Student: What is the target, and where does the binder sit?

Tutor: It is a uracil-DNA glycosylase-like domain-containing protein from the Parcubacteria group. The site, approached by a 75-residue helical minibinder, centres on a helix, a neighbouring strand and nearby loops.

Student: Here is the target sequence: MGTQPVLLVVLQCPWKRGKLQKWHPAVWRKEFRASRTGTCLFREVLPLRLYRIRFANANPLLADMPSGVFPPDAAHIKRRIRAVHQNIILVCGAVAKESLRKLVPGVPIVLMPHPASRSLSKETTKKIKKRLVRRHSFS

And the starting binder: QSIRDSPELAPMVREIMKLIGLDSPEAVKEIIKFGRVSKTDKEFKSAVMDYYKGSDNETQNTMEDFADGLIEDLQ

Co-folded model of the target and the binder:
């Protein structure tokens, strides 16, 4: 059963040094789900009944600090997009947006502020969720 | 060249499954077996997904990511 469309969420979230030498999506997903950023997305934004949710970090190599020292990695994002076969992309924050700047994914893109942004309001998360719901209905 | 020949297969399965909290001895043994017997990456991924087909959606999504990541890392 794989009839639900796939929503790929692209964002930059820190990764703790020393767990793995490079990004592994299953390990990152578990850590992300437990984070403040992940909690916000799952509770406030993602229409979990309508989409299968897959993730990509904008750079698979992470620094010790939240801001990181690595630029967004467009090659990594391009490979992830090709592997996931998503129907729609949610792009969260400026680092993720830059990772997609030169790509033409061929599917709708919805932009939002990074979920950890202090300026992100509940009104905005509701609007983003409504857009994701409308995109599902429109397809 | 293929995951079935990789000496890193068993240690990586053990490490990653422990990190995601799905590392029962039986599950780890079966996943390693799938890696050793599968002729292609697609066969391996299908075996993993079939093993978890009765699990909740989050477990299935996690194990799909597991298979994709393991295939990428062991190439």
């Amino acid at each position: 059963m794989g009839t639900q469309p796939v929503l790929l969420v692209v964002l930059q979230c820190p990764w703790k040094r020393g767990k793995l030498q490079k990004w592994h999506p299953a390990v990152w997903r578990k850590e992300f789900r437990a984070s403040r950023t992940g909690t916000c997305l799952f509770r406030e934004v993602l229409p979990l009944r309508l989409y299968r949710i897959r993730f990509a970090n904008a750079n698979p190599l992470l620094a010790d600090m939240p801001s990181g020292v690595f630029p967004p990695d467009a090659a990594h994002i391009k490979r992830r997009i090709r592997a996931v076969h998503q129907n729609i992309i949610l792009v969260c924050g400026a680092v993720a947006k830059e990772s997609l700047r030169k790509l033409v994914p061929g599917v709708p893109i919805v932009l939002m502020p990074h979920p950890a942004s202090r300026s992100l309001s509940k009104e905005t998360t509701k609007k983003i969720k409504k857009r994701l719901v409308r995109r599902h209905s429109f397809s | 060249q293929s995951i079935r020949d990789s000496p890193e297969l068993a240690p990586m399965v053990r490490e990653i499954m422990k990190l995601i909290g799905l590392d029962s001895p039986e599950a780890v043994k079966e996943i390693i077996k799938f890696g050793r017997v599968s002729k292609t990456d697609k066969e391996f991924k299908s075996a993993v997904m079939d093993y978890y087909k009765g699990s909740d959606n989050e477990t299935q999504n996690t194990m799909e990511d597991f298979a994709d990541g393991l295939i990428e890392d062991l190439q």

How are variants judged?

Tutor: Each is compared with the baseline, the best design so far. All structures and outcomes are computed, with no experiment behind them.

Student: Then take asparagine 61 to glutamine with phenylalanine 66 to leucine, in the binder's fourth helix.

Tutor: Asn61 lies against target Arg29 and hydrogen-bonds to Arg52, while Phe66 rests on target His24. This variant is predicted to bind far more weakly. It has no reliable docked structure, and either mutation could be responsible.

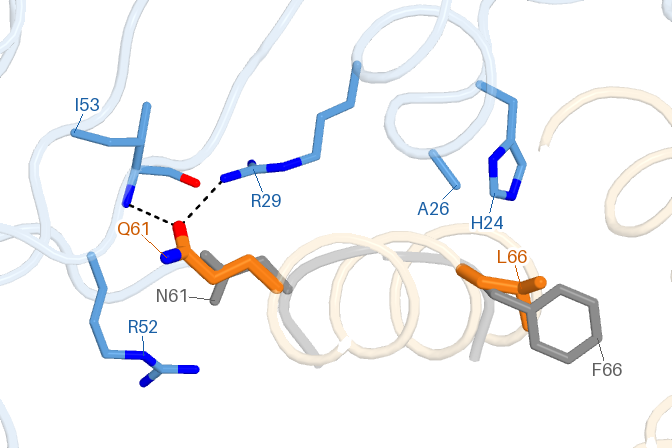
Asparagine 61 to glutamine and phenylalanine 66 to leucine, with old side chains gray, new ones orange, and target residues including His24, Arg29 and Arg52 blue. Only one of the repeated predictions is pictured each time, with dashes for its possible hydrogen bonds; some don't hold up in repeat predictions, and the text doesn't count them.

Student: What about isoleucine 3 to phenylalanine with methionine 17 to leucine?

Tutor: Neither Ile3, in a loop, nor Met17, in the first helix, keeps contact with the target. Computed binding is essentially unchanged. The replacements make no steady contact either, which probably explains it.

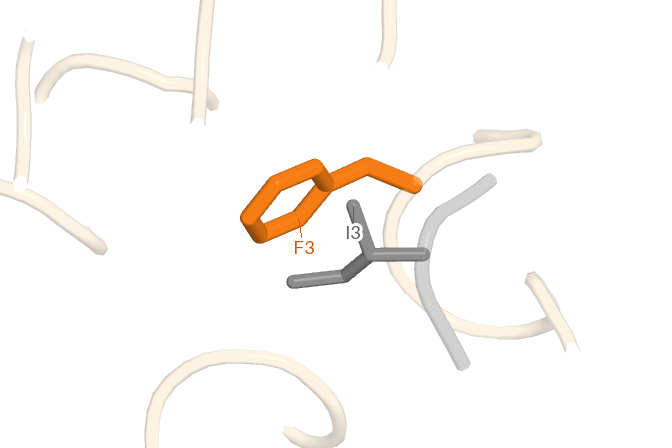
Isoleucine 3 to phenylalanine, with no target residue near enough to show.

Student: And isoleucine 20 to arginine with phenylalanine 66 to aspartate?

Tutor: Ile20, in the first helix, covers target Ala26 and Val27, and Phe66 meets target His24. Computed binding goes down sharply, leaving no dependable placement. Burying charges where nonpolar groups sat is likely costly.

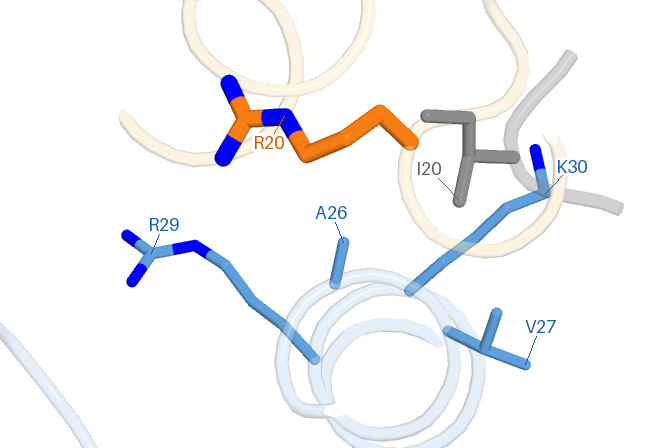
Isoleucine 20 to arginine, overlaid on the earlier pose beside target Ala26 and Val27.

Student: How about glutamate 15 to lysine with leucine 19 to glutamate?

Tutor: Both are in the first helix, where Glu15 has no steady partner and Leu19 touches target Val27. The variant scores about level with the baseline and is not kept. Glu19 still reaches Val27, perhaps through its nonpolar stem, and binder Phe66 gains a backbone hydrogen bond to target His24.

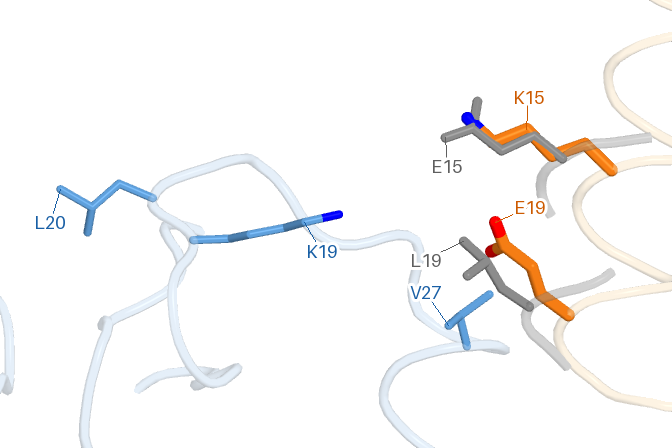
Leucine 19 to glutamate and glutamate 15 to lysine, with target Lys19, Leu20 and Val27.

Student: What happens with glutamate 58 to glutamine and asparagine 61 to glutamine?

Tutor: In the fourth helix, Glu58 forms salt bridges with target Arg29 and Arg33, and Asn61 contacts target Arg29 and Arg52. The pair scores far below the baseline, with no clear binding arrangement. Losing the charge may matter, but Gln61 also appears in an earlier losing pair.

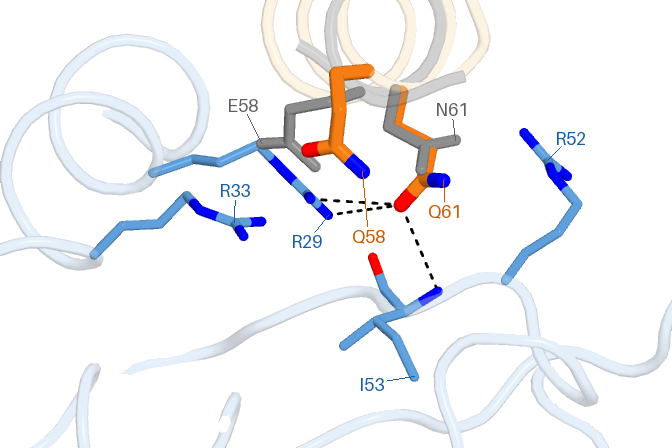
Asparagine 61 to glutamine and glutamate 58 to glutamine, near target Arg29, Arg33 and Arg52.

Student: And glutamate 15 to phenylalanine alone?

Tutor: Glu15 has no lasting target contact. The variant is predicted to bind much more weakly and cannot be placed reliably. The contacts do not explain why.

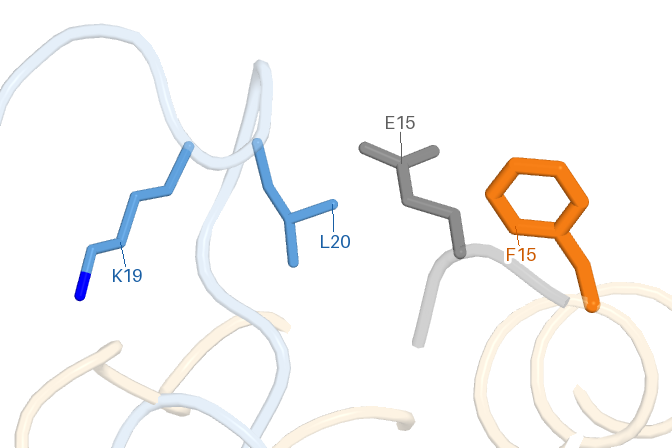
Glutamate 15 to phenylalanine, overlaid on the earlier pose near target Lys19 and Leu20.

Student: What does glutamate 58 to aspartate do?

Tutor: It shortens the acid that bridges target Arg29 and Arg33. Computed binding goes down steeply, and the docking becomes uncertain. Since the charge is preserved, reach may matter in this particular baseline.

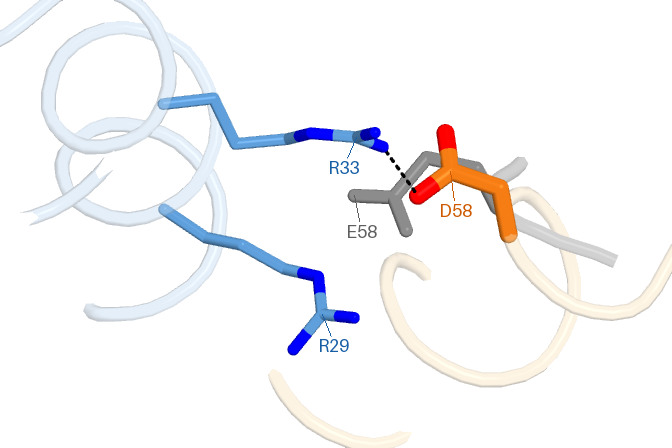
Glutamate 58 to aspartate, beside target Arg29 and Arg33.

Student: What about asparagine 61 to aspartate with threonine 62 to tyrosine?

Tutor: Asn61 contacts target Arg29 and Arg52, while its neighbour Thr62 only grazes target Ala26 and Arg29. This variant is predicted to bind far more tightly and becomes the baseline. Asp61 forms salt bridges with both arginines and hydrogen-bonds to the backbone of target Ile53. Tyr62 lies against target Arg29 and Lys30. Binder Asn57 gains contacts with target Gln4 and Arg52, though Glu58 loses its bridge to Arg29. Charge pairing and a ring laid along long basic side chains plausibly both help, but their shares cannot be separated here.

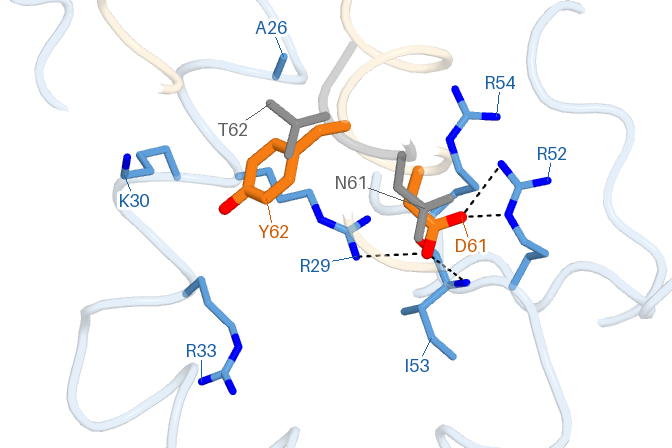
Asparagine 61 to aspartate and threonine 62 to tyrosine, with target Arg29, Lys30, Arg52 and Ile53.

Student: From there, how does glutamate 15 to tyrosine with glycine 54 to isoleucine fare?

Tutor: Glu15 now brushes target Lys19 and Leu20, and Gly54, in a binder loop, has no steady contact. The variant scores far below the baseline and lacks a trustworthy pose. That echoes the earlier aromatic at position 15, although replacing a flexible glycine could also strain the loop.

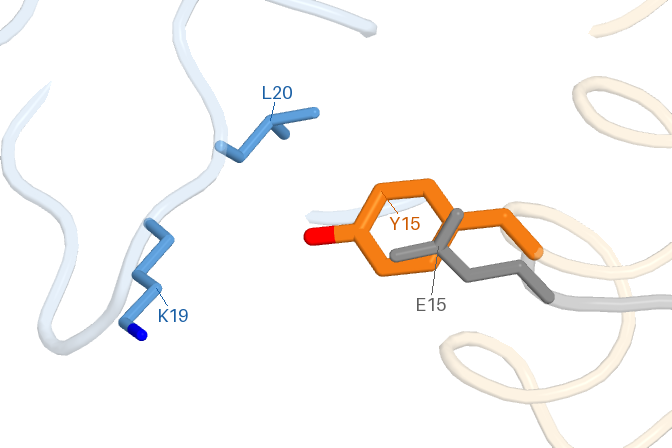
Glutamate 15 to tyrosine, near target Lys19 and Leu20.

Student: And tyrosine 62 to aspartate?

Tutor: Tyr62 rests along target Arg29 and Lys30. Without it, computed binding goes down a long way. Asp62 forms salt bridges with both, but binder Asn57, Glu58 and Asp61 lose contacts. This position seems to benefit more from a broad packing surface than from another charge.

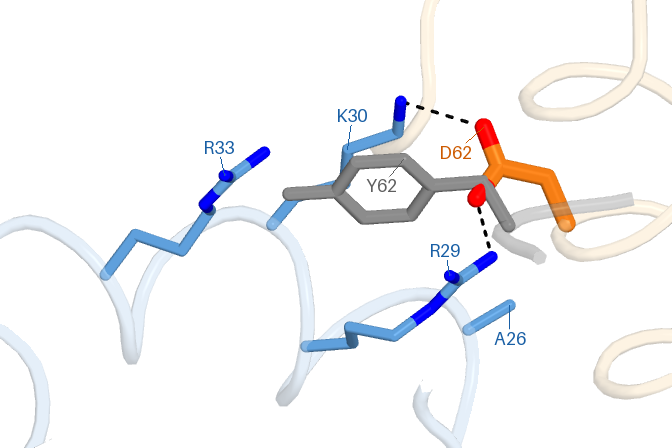
Tyrosine 62 to aspartate, beside target Arg29 and Lys30.

Student: What about lysine 45 to arginine with lysine 53 to valine?

Tutor: Lys45, in the third helix, sits near the like charge of target Arg54 and hydrogen-bonds to the backbone of target Ala83. Binder Lys53, in a loop, has no steady partner. The variant is predicted to bind far more weakly. Neither replacement holds a target contact, and binder Asn57 no longer lies against target Arg52. Those losses may contribute, but neither mutation is isolated.

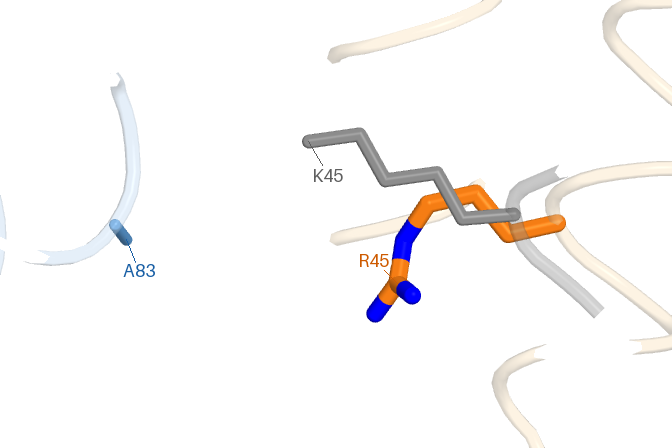
Lysine 45 to arginine, with target Ala83.

Student: How does isoleucine 20 to aspartate do?

Tutor: Ile20 covers target Ala26 and Val27. The variant scores far below the baseline, with no convincing placement. This single mutation suggests that the nonpolar patch tolerates a charge poorly.

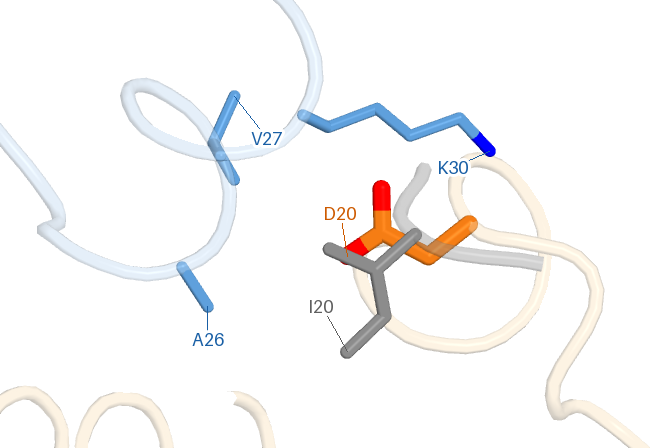
Isoleucine 20 to aspartate, overlaid on the earlier pose by target Ala26, Val27 and Lys30.

Student: And aspartate 61 to leucine with glycine 69 to asparagine?

Tutor: Asp61 engages target Arg29, Arg52 and the Ile53 backbone. Further along the helix, Gly69 skims target His24 and Pro25. Computed binding goes down heavily, and the complex is poorly defined. Leucine cannot make the acid's polar bonds, a likely cost, though asparagine might also crowd the interface.

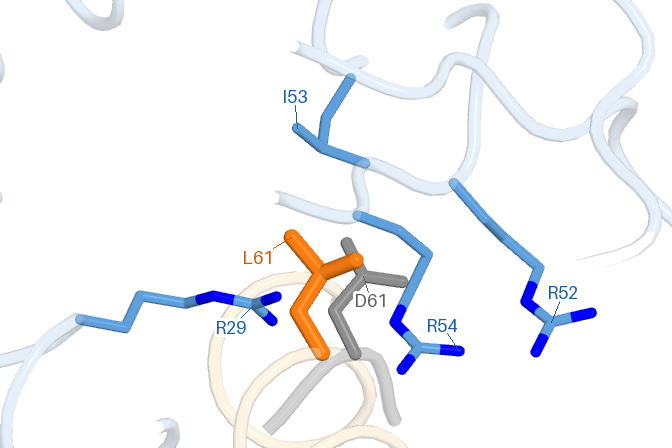
Aspartate 61 to leucine, among target Arg29, Arg52 and Ile53.

Student: What of methionine 49 to aspartate with aspartate 65 to lysine?

Tutor: Met49, in the third helix, just reaches target Arg52. Asp65, in the fourth, sits on target Pro25, Ala26 and Arg54, and pairs with Arg29, Arg54 and Arg80. The variant is predicted to bind much more weakly, without a settled pose. A positive charge among those arginines is probably repelled, though Asp49 may hurt too.

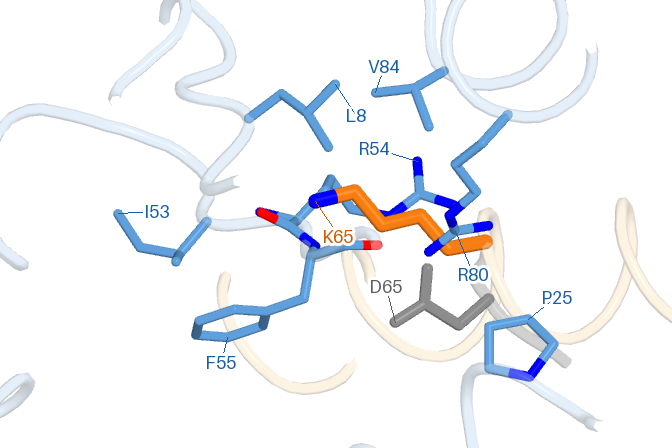
Aspartate 65 to lysine, overlaid on the earlier pose near target Pro25, Arg54 and Arg80.

Student: And aspartate 65 to glutamine with aspartate 68 to glutamine?

Tutor: Both acids pair with target Arg54 and Arg80, and Asp65 also with Arg29. This scores far below the baseline and gives no reliable complex. Neutral amides probably cannot replace that network of salt bridges.

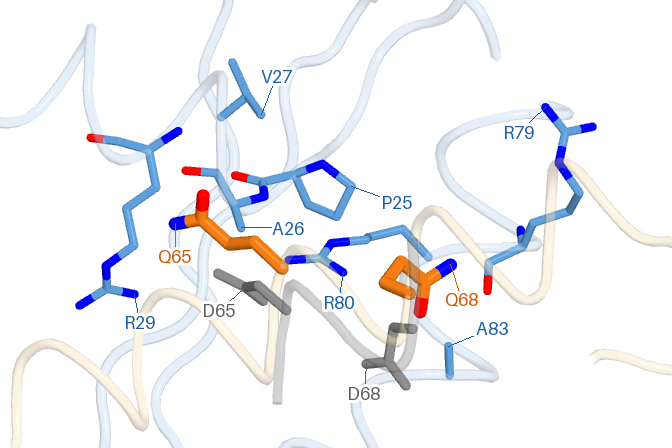
Aspartate 65 to glutamine and aspartate 68 to glutamine, overlaid on the earlier pose near target Pro25, Arg29 and Arg80.

Student: What does glutamine 60 to methionine do?

Tutor: Gln60, in the fourth helix, makes a backbone hydrogen bond with target Arg52. Computed binding goes up, and this becomes the baseline. Met60 only brushes Arg52, and binder Asp65 loses its packing against target Arg54, so the contacts leave the gain unexplained.

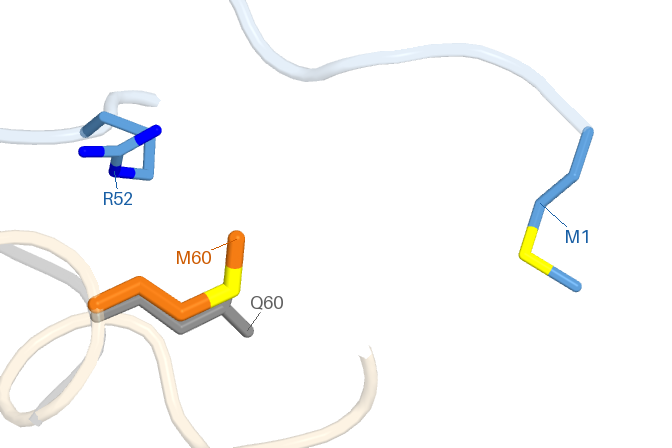
Glutamine 60 to methionine, with target Met1 and Arg52.

Student: How about aspartate 65 to glutamine with aspartate 73 to serine?

Tutor: Asp65 bridges target Arg29, Arg54 and Arg80, while Asp73, near the helix's end, grazes target Lys22, Trp23 and His24. The variant scores below the baseline. Gln65 still fits against the target and hydrogen-bonds to its Arg29 and Pro25 backbone. That may only partly offset the lost salt bridges, though the effect of Ser73 is unknown.

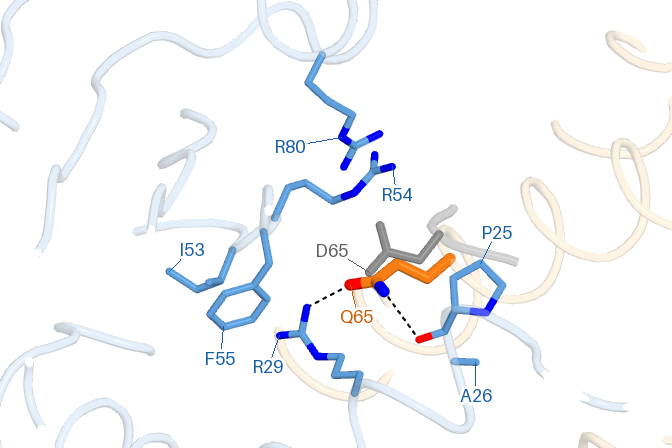
Aspartate 65 to glutamine, with target Pro25, Arg29, Arg54 and Arg80.

Student: And glutamate 58 to aspartate with leucine 70 to phenylalanine?

Tutor: Glu58 now bridges only target Arg33, and Leu70, in the same helix, has a backbone hydrogen bond to target His24. The variant is predicted to bind more tightly, and both mutations are kept. Asp58 retains the bridge, Phe70 lightly touches His24, and binder Met60 settles against target Arg52. Asp58 alone is very costly in the starting design. Perhaps the shorter acid suffices once Asp61 pairs with target Arg29, or perhaps Phe70 compensates.

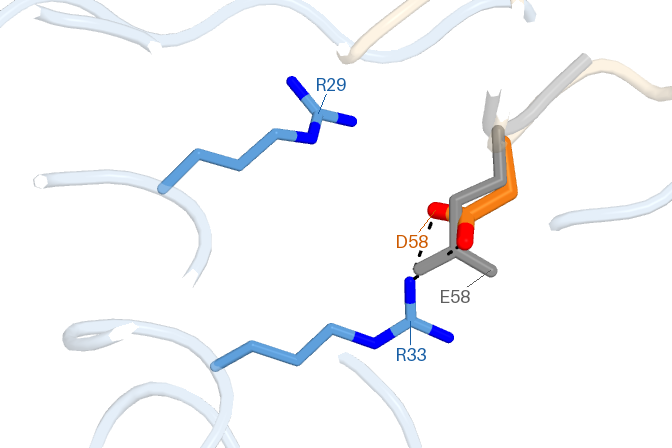
Glutamate 58 to aspartate, with target Arg29 and Arg33.

Student: Which design is best overall?

Tutor: That one, which scores far above the start. It carries glutamate 58 to aspartate, glutamine 60 to methionine, asparagine 61 to aspartate, threonine 62 to tyrosine and leucine 70 to phenylalanine.

Its sequence is: QSIRDSPELAPMVREIMKLIGLDSPEAVKEIIKFGRVSKTDKEFKSAVMDYYKGSDNDTMDYMEDFADGFIEDLQ

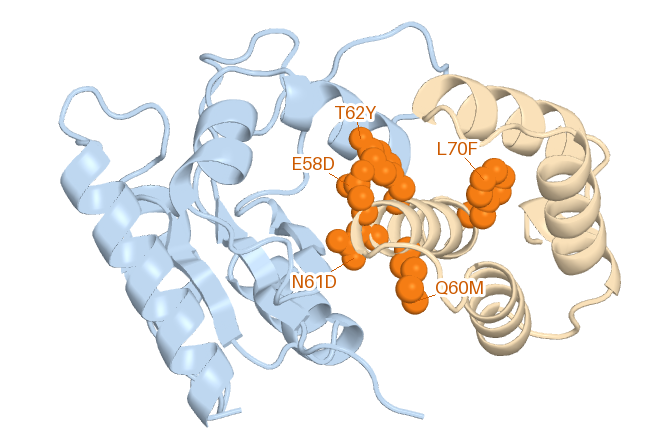
The final complex, with the target pale blue, the binder pale orange and side chains that differ from the start as orange spheres.

Student: So what does this target want from a binder?

Tutor: The predictions favor an acidic helix face matched to the target's arginines. Binder Asp58 meets Arg33, Asp61 meets Arg29 and Arg52, Asp65 meets Arg29 and Arg54, and Asp68 meets Arg54 and Arg80. Binder Glu64, never varied, pairs with Arg52 and Arg54.

They also favor packing around those acids: tyrosine at 62 against target Arg29 and Lys30, methionine at 60 by target Arg52, and nonpolar side chains at 16, 20 and 66 over target His24, Ala26 and Val27. They argue against a charge at binder position 20, aspartate at 62, an aromatic at 15 and, on the evidence of paired mutations, removing the acids at 61, 65 and 68.